Researcher: The target is a ferredoxin from Nocardia: MEGRRFYVDRKSCMGTGLCFGTYPNSFEPVAPDQARVRRESAALSELEVAIRNCPTGAIREADSSRGK

The starting design is an antibody Fv: VH: EVQLVESGGGLVQPGGSLRLSCAASGFTIRNALIHWVRQAPGKGLEWVGWIWPSNGVTNYADSVKGRFTISADTSKNTAYLQMNSLRAEDTAVYYCARYAEGSPDSPHPILAFAYWGQGTLVTVSS VL: DIQMTQSPSSLSASVGDRVTITCRASQDIRRLLAWYQQKPGKAPKLLIYSASRLQSGVPSRFSGSGSGTDFTLTISSLQPEDFATYYCQQLFSAPLTFGQGTKVEIK

Predicted starting complex, target first:
């Protein structure tokens, strides 16, 4: 995952358990409506599948070219 | 084989308490989201809440929040529903359920309850 | 909370009939809808997920369609084992709400 940042969008996380219920090795909840990537066990191939196939769009990759 | 088995249902008076169990086999609950769903006699299905057993995070429907507590014991591969301050409208068959597994090899996430227990009846009556 | 309204509440049909059940969400749920079959004294059984995807082991006479707010479950040729109650469920937002059910009875 070399410099690539994946995250779960808080506004798209609607308390269903979508991300961690579907991809438990890559995601875990921190609150009913918040989740994080499990970097210790996540695989890049699973994260890419999760982004592509997540029906709500909650699983995202941060755009590293996006300036501050 | 994935199985879920509920137990602990029975007759209880209003204001009483009861603890239900959801024993899982064929998978470890520490890597699964466990839901509770109930159905009043002759009525439809109502989602109660979920737990993520590995860290204990929960979510609840408003109708039970503050009265019901979902917990889990990963060493026993079992989730629990502690029901307090019970009311007549809590009378129902209580199911535990799990989403279908996701896979890196699957092109589509499966977000639906593919696995259900047989249910356990809770009757709240004077 | 998202309300799910099924129509009709009940219907009578004969073996071989085409049966159509509708489910309407009170707001856009994209395709995050499941259909379940339930027989008396049994747990629900998943038929359709993601609005139109057939669950493994479910006969191909069952199909689902729709997106947004309007969804349909179709049984192309009703069989004796299909007399049951059917529920839709949205999985877009907690609480994960179900429709009130549609009872399919033998005519």
């Amino acid at each position: 995952m070399e410099g690539r940042r994946f995250y779960v969008d808080r506004k798209s996380c609607m308390g269903t358990g979508l991300c961690f219920g579907t991809y438990p090795n890559s995601f875990e909840p921190v609150a009913p409506d918040q989740a994080r990537v499990r970097r210790e066990s996540a695989a890049l191939s699973e994260l890419e599948v999760a982004i592509r196939n997540c029906p709500t769009g909650a699983i995202r990759e941060a755009d590293s070219s996006r300036g501050k | 084989e994935v199985q879920l088995v509920e137990s602990g249902g029975g007759l209880v008076q209003p204001g009483g308490s009861l603890r239900l169990s959801c024993a899982a086999s064929g998978f470890t609950i520490r890597n699964a989201l466990i839901h509770w769903v109930r159905q009043a006699p002759g009525k439809g299905l109502e989602w109660v809440g979920w737990i993520w057993p590995s860290n204990g995070v929960t979510n609840y429907a408003d109708s039970v929040k503050g009265r019901f507590t979902i917990s889990a014991d990963t060493s026993k591969n079992t989730a629990y529903l502690q029901m307090n301050s019970l009311r007549a409208e809590d009378t129902a068959v209580y199911y535990c359920a799990r989403y279908a597994e996701g896979s890196p090899d699957s092109p589509h996430p499966i977000l639906a309850f593919a696995y259900w227990g047989q249910g356990t009846l809770v009757t709240v009556s004077s | 909370d998202i309300q799910m309204t099924q129509s009709p509440s009940s219907l009578s049909a004969s073996v071989g009939d085409r049966v159509t059940i509708t489910c309407r969400a009170s707001q856009d749920i994209r395709r995050l809808l499941a259909w379940y079959q339930q027989k008396p004294g049994k747990a629900p059984k998943l038929l359709i997920y993601s609005a139109s995807r057939l669950q493994s082991g479910v006969p191909s006479r069952f199909s689902g369609s729709g997106s947004g707010t309007d969804f349909t479950l179709t049984i192309s040729s009703l069989q004796p084992e299909d007399f049951a109650t059917y529920y839709c469920q949205q999985l877009f937002s907690a609480p994960l709400t179900f429709g009130q059910g549609t009872k399919v009875e033998i005519k």

How does it sit?

Modeller: The prediction finds no dependable placement for it. Each effect here comes from how a model rates the interface, so structures and outcomes alike are computed, not measured. Binder residues are marked HC (heavy chain) or LC (light chain), numbered sequentially along each. The parent is the best design so far.

Researcher: What about HC H35S, in CDR-H1, where no contacts can be assigned?

Modeller: It is expected to hurt. The mutant is also unsettled, leaving no contacts to explain why.

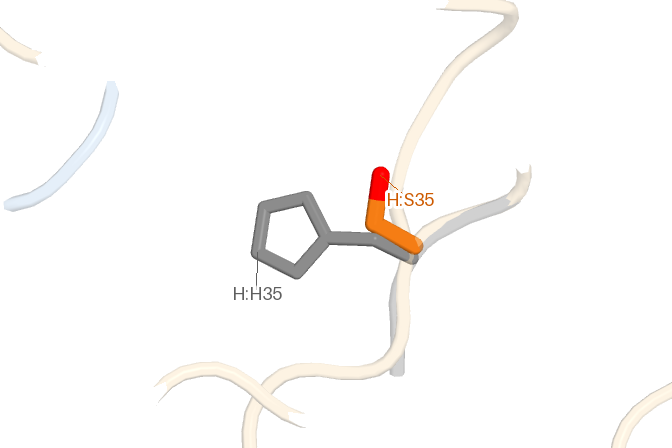
HC H35S, with the parent overlaid on the mutant's pose and no target residue nearby; close-ups show old side chains gray, new ones orange and target residues blue. Only one of the repeated predictions is pictured each time, with dashes for its possible hydrogen bonds; only those that persist from model to model count as bonds in the text.

Researcher: And HC L33K, in the same loop?

Modeller: That is predicted to bind more weakly. Adding the positive charge leaves the placement uncertain.

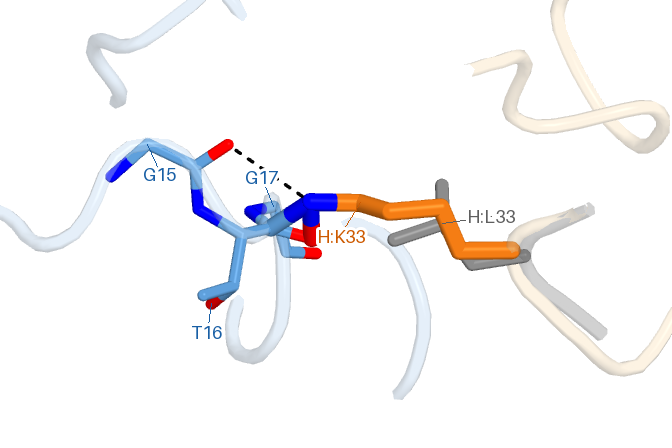
HC L33K near target G15, T16 and G17, with the parent overlaid on the mutant's pose.

Researcher: HC N59D, in CDR-H2?

Modeller: It comes out behind in the prediction, again without a reliable pose to interpret.

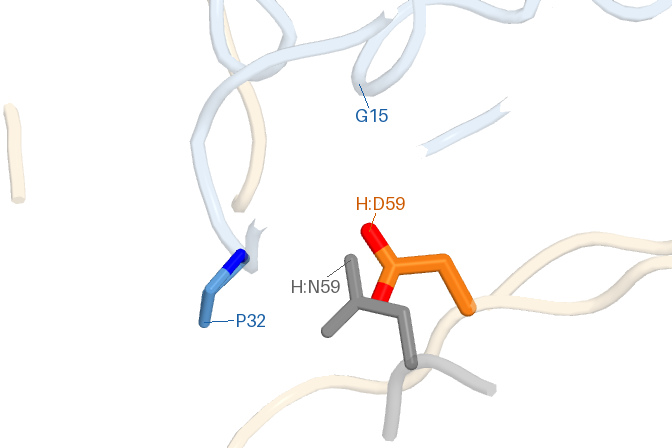
HC N59D near target G15 and P32.

Researcher: HC Y99N, in CDR-H3?

Modeller: Removing the ring is predicted to weaken binding. The complex stays unresolved, so the cause is unclear.

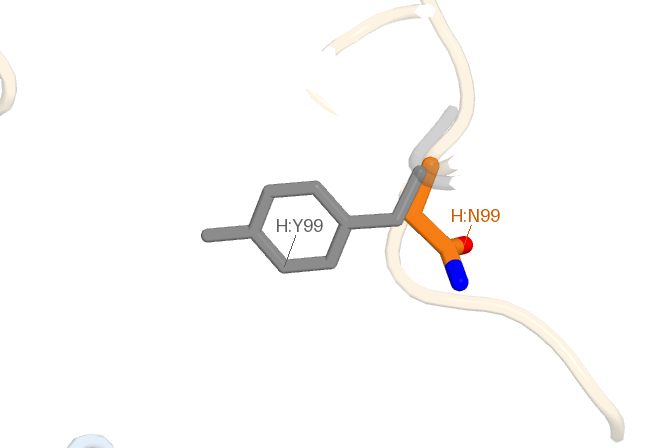
HC Y99N, with the parent overlaid on the mutant's pose and no target residue nearby.

Researcher: HC L111F, further along that loop, also with no assignable contacts?

Modeller: It is predicted to bind far more tightly and becomes the parent. A definite pose emerges, with the phenylalanine against target L18, T22, N53 and P55. Its broad ring probably fills this partly nonpolar patch better than leucine, anchoring the loop.

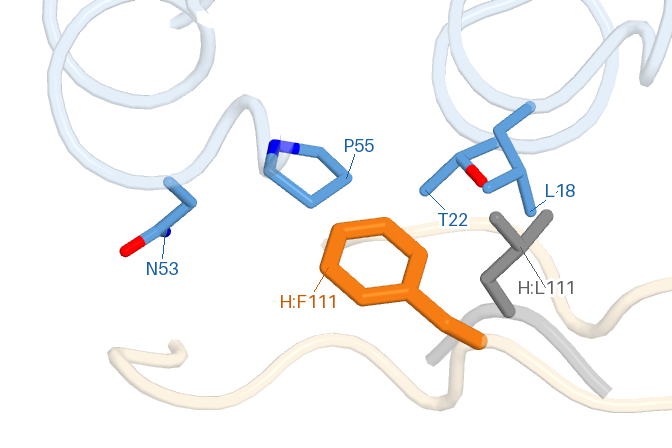
HC L111F with target L18, T22, N53 and P55.

Researcher: LC R30, in CDR-L1, hydrogen-bonds to the backbone of target P55. What does R30Y do?

Modeller: It is expected to hurt badly. The pose dissolves, perhaps because rigid tyrosine cannot reach the carbonyl as flexible arginine does.

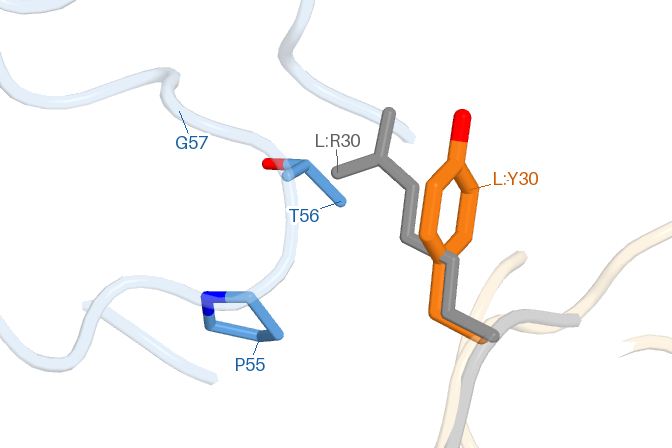
LC R30Y overlaid on the parent's pose, near target P55, T56 and G57.

Researcher: Consider HC N55M and N59D with LC S93K and A94L. HC N55 hydrogen-bonds to target P29's backbone, while HC N59 bonds to G15's and touches P32. In CDR-L3, LC S93 touches target M14, and LC A94 pairs backbones with M14 and touches G15.

Modeller: Together they are predicted to bind much worse, and no stable placement remains. Lost hydrogen-bond donors and extra bulk could both matter, but the changes cannot be separated.

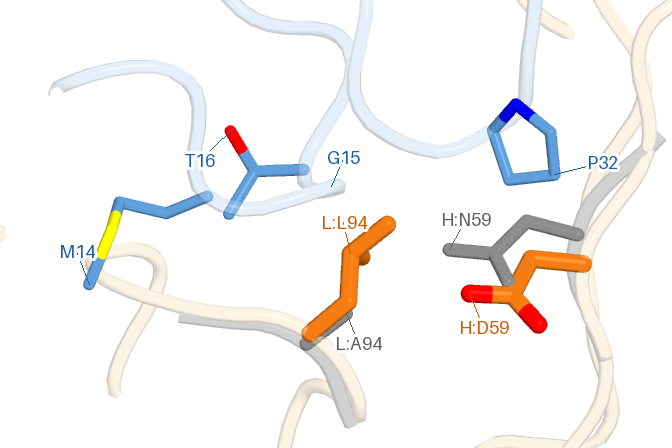
LC A94L and HC N59D overlaid on the parent's pose, near target M14, G15, T16 and P32.

Researcher: What about LC S93D alone, at that contact with target M14?

Modeller: It falls far behind in the prediction and loses the pose. Both charged replacements tried here appear in weaker mutants, so a small neutral residue may suit the nonpolar methionine better.

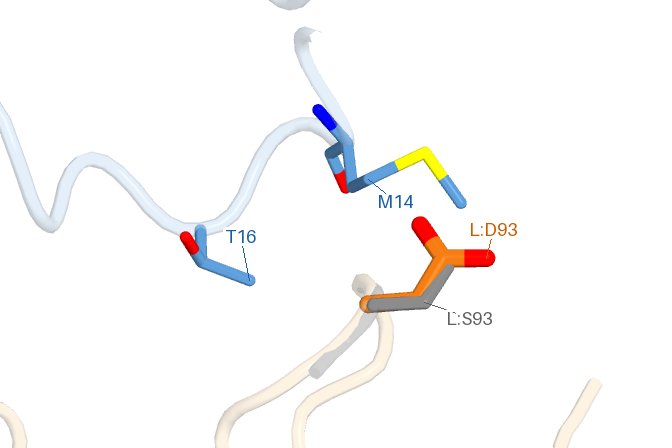
LC S93D overlaid on the parent's pose, near target M14 and T16.

Researcher: HC E101 rests on target P24. What about E101Q?

Modeller: Predicted binding is about the same, so the parent stays. Glutamine keeps that contact, suggesting the charge matters little.

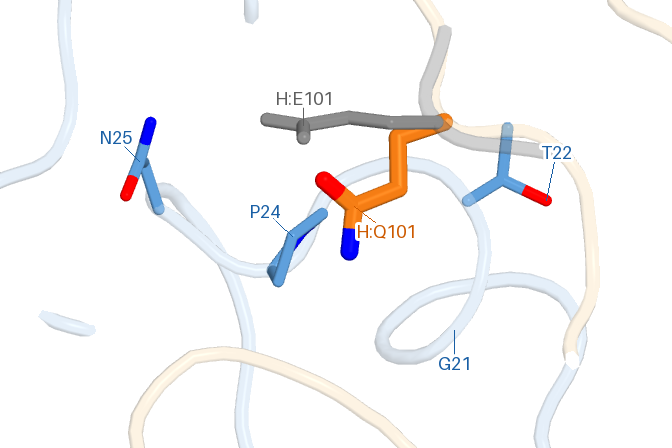
HC E101Q near target G21, T22, P24 and N25.

Researcher: And HC T58S, where threonine grazes target P32?

Modeller: It is expected to make little difference and is not kept. Serine grazes the same proline, so the methyl group seems dispensable.

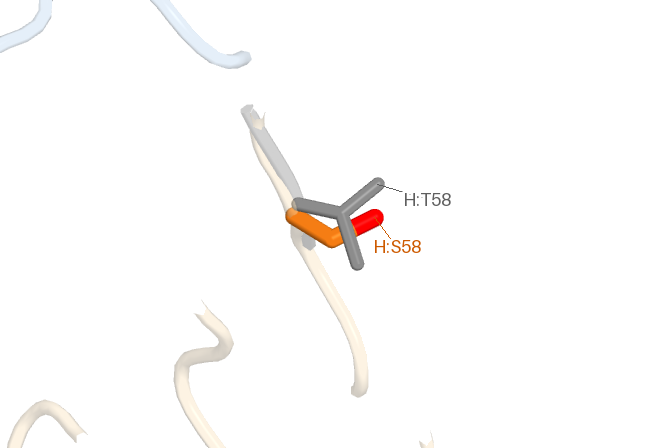
HC T58S, with no target residue close enough to draw.

Researcher: HC N55Q lengthens the side chain bonded to target P29's backbone. How does it fare?

Modeller: It is predicted to weaken binding sharply. Glutamine lies against target E28 instead of making that bond. HC W50 also loses target P29 and P32, and HC N59 loses P32. The site probably needs a donor with asparagine's exact reach.

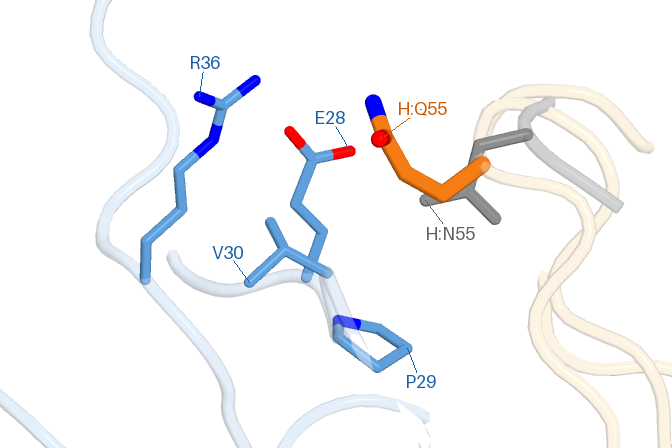
HC N55Q near target E28, P29, V30 and R36.

Researcher: Take HC N31R, N55D, E101P and S103Y together. HC N31 hydrogen-bonds to target N25 and R38, HC N55 bonds to P29, HC E101 touches P24, and HC S103 skims Y23 and V49.

Modeller: The mutant is predicted to bind far more weakly, with no trustworthy pose. Aspartate cannot donate asparagine's hydrogen bond, and arginine could repel target R38, though neither effect is isolated.

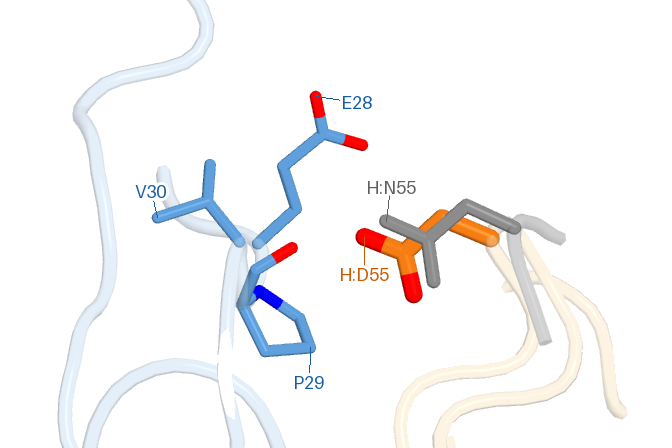
HC N55D overlaid on the parent's pose, near target E28, P29 and V30.

Researcher: LC L96 sits against target T16. What about L96R?

Modeller: It is expected to hurt. Arginine keeps the contact and adds a bond to target T16's backbone. However, HC Y99 loses its own bond there and its contact with target G17, while HC W50 loses its bond to G15. The long, charged side chain seems to displace its neighbours.

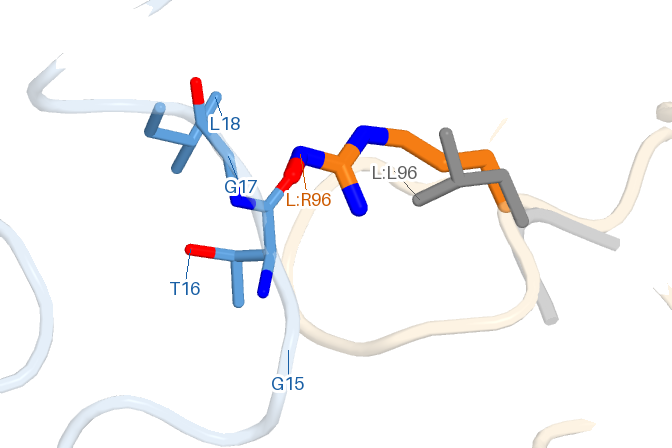
HC L96R's light-chain counterpart is not involved; the change shown is LC L96R, near target G15, T16, G17 and L18.

Researcher: What about HC V57A, Y99L and P104I with LC L32I? HC V57 covers target P29, V30 and A31. HC Y99 bonds to T16's backbone and touches G17, L18 and G21. HC P104 brushes target S45, E46 and V49, and LC L32 meets P55.

Modeller: This comes out far behind in the prediction. HC A57 retains only target P29, and HC L99 only L18 and G21. HC I104 packs against target S45 and V49, and LC I32 keeps P55, but LC F92 and S93 lose M14. Thinner packing and the missing tyrosine hydroxyl are plausible causes.

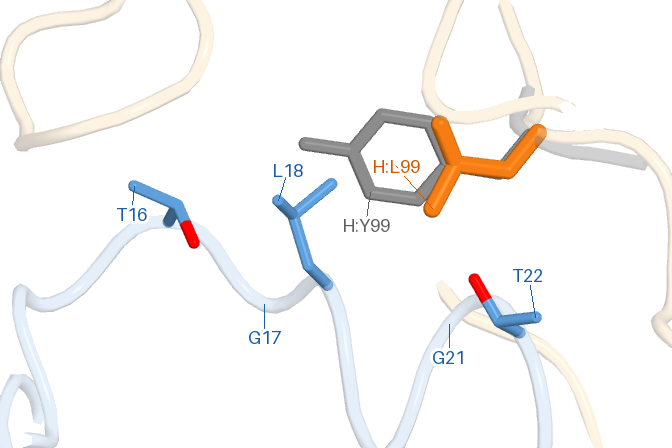
HC Y99L near target T16, G17, L18, G21 and T22.

Researcher: And HC N31Y, L33E and S106A with LC L32V? HC N31 bonds to target N25 and R38, HC L33 lies on G17, F20 and G21, HC S106 grazes V49 and N53, and LC L32 touches P55.

Modeller: They are predicted to bind much worse, and the placement becomes uncertain. Burying charge against target F20 may contribute, consistent with HC L33K, but the other changes could too.

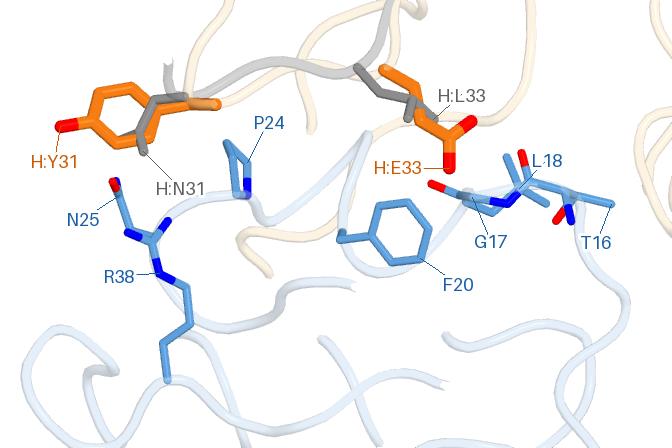
HC L33E and N31Y overlaid on the parent's pose, near target G17, F20, N25 and R38.

Researcher: Suppose HC E101Q joins LC R31Y, L32A and F92L. HC E101 touches target P24, LC R31 has no lasting contact, LC L32 touches P55, and LC F92 meets M14 and T56.

Modeller: The set is predicted to strengthen binding, and all four carry forward. LC Y31 bonds to target N53's backbone and rests on P55. HC Q101 keeps target P24, LC A32 keeps P55, and LC L92 keeps only T56.

Elsewhere, HC Y99 gains target T22, and HC P104 gains A43 and a backbone bond to S45. HC N31 loses target R38, HC W50 loses P29, and HC V57 loses V30. Since HC E101Q alone is neutral, the LC changes probably matter, though none can be credited individually.

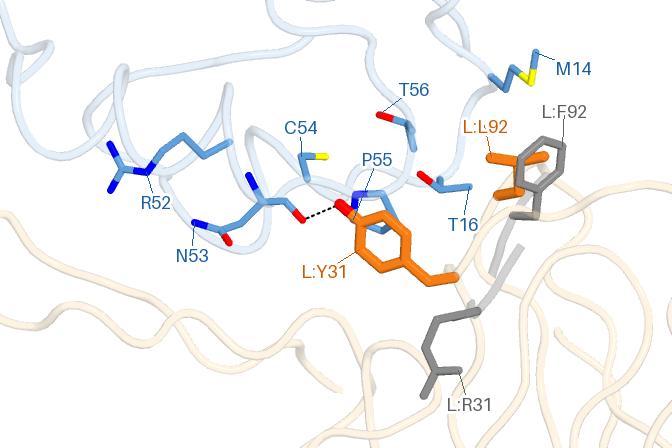
LC F92L and R31Y near target M14, N53, P55 and T56.

Researcher: HC P109 contacts target T22, Y23 and V49. What does P109A do?

Modeller: It is expected to help and becomes the parent. Alanine gives up only target V49, while HC Q101 gains T22 and LC R30 gains T56. Removing proline's constraint may let CDR-H3 settle more closely.

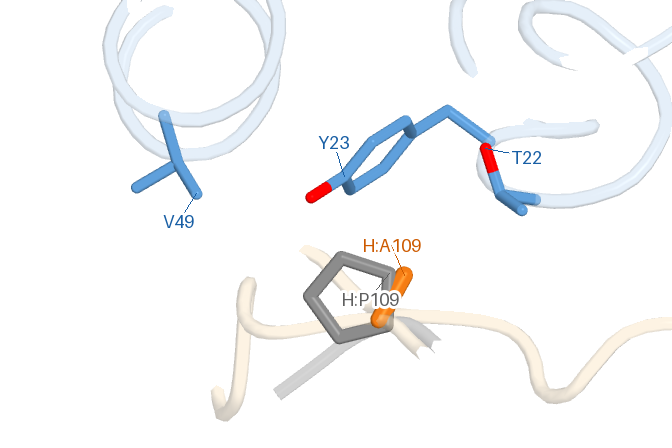
HC P109A with target T22, Y23 and V49.

Researcher: HC H35 just reaches target T16. What about H35Y?

Modeller: It is predicted to bind worse. Tyrosine bonds to target T16's backbone and HC Y99 regains G17, but HC W50 loses packing against G15, and HC Y99 and A109 lose T22. With serine also behind, histidine's intermediate size may best support its neighbours.

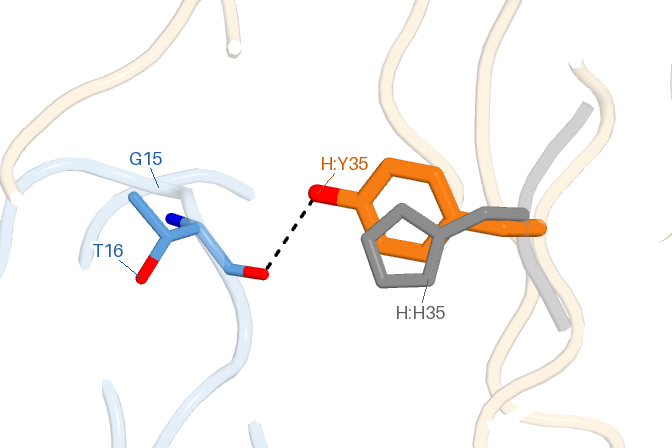
HC H35Y near target G15 and T16.

Researcher: Which design is best overall?

Modeller: The one carrying HC E101Q, P109A and L111F with LC R31Y, L32A and F92L. It has a confident modelled interface and is predicted to bind far more tightly than the start.

Its sequence is: VH: EVQLVESGGGLVQPGGSLRLSCAASGFTIRNALIHWVRQAPGKGLEWVGWIWPSNGVTNYADSVKGRFTISADTSKNTAYLQMNSLRAEDTAVYYCARYAQGSPDSPHAIFAFAYWGQGTLVTVSS VL: DIQMTQSPSSLSASVGDRVTITCRASQDIRYALAWYQQKPGKAPKLLIYSASRLQSGVPSRFSGSGSGTDFTLTISSLQPEDFATYYCQQLLSAPLTFGQGTKVEIK

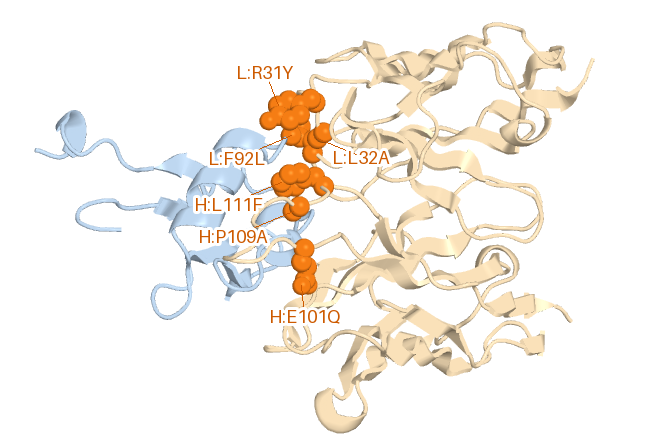
The whole final complex, with the target pale blue, the binder pale orange and changed side chains as orange spheres.

Researcher: What does this target want from a binder?

Modeller: The predictions favor an aromatic anchor at HC 111, against target L18, T22, Y23 and N53 through P55, with alanine at nearby HC 109. Nonpolar HC L33, W50, W52 and V57 cover target F20 and the P29 to P32 stretch.

They also favor well-placed hydrogen bonds to the target's backbone: HC N55 to P29, HC W50 and N59 to G15, HC Y99 to T16, LC R30 to P55, and LC Y31 to R52 and N53. Small LC S93 and A94 fit beside target M14.

They disfavor charge at HC 33, HC 59, LC 93 and LC 96, replacing HC N55 or LC R30, and resizing HC H35. A new hydrogen bond is not expected to help when it costs neighbouring residues their contacts.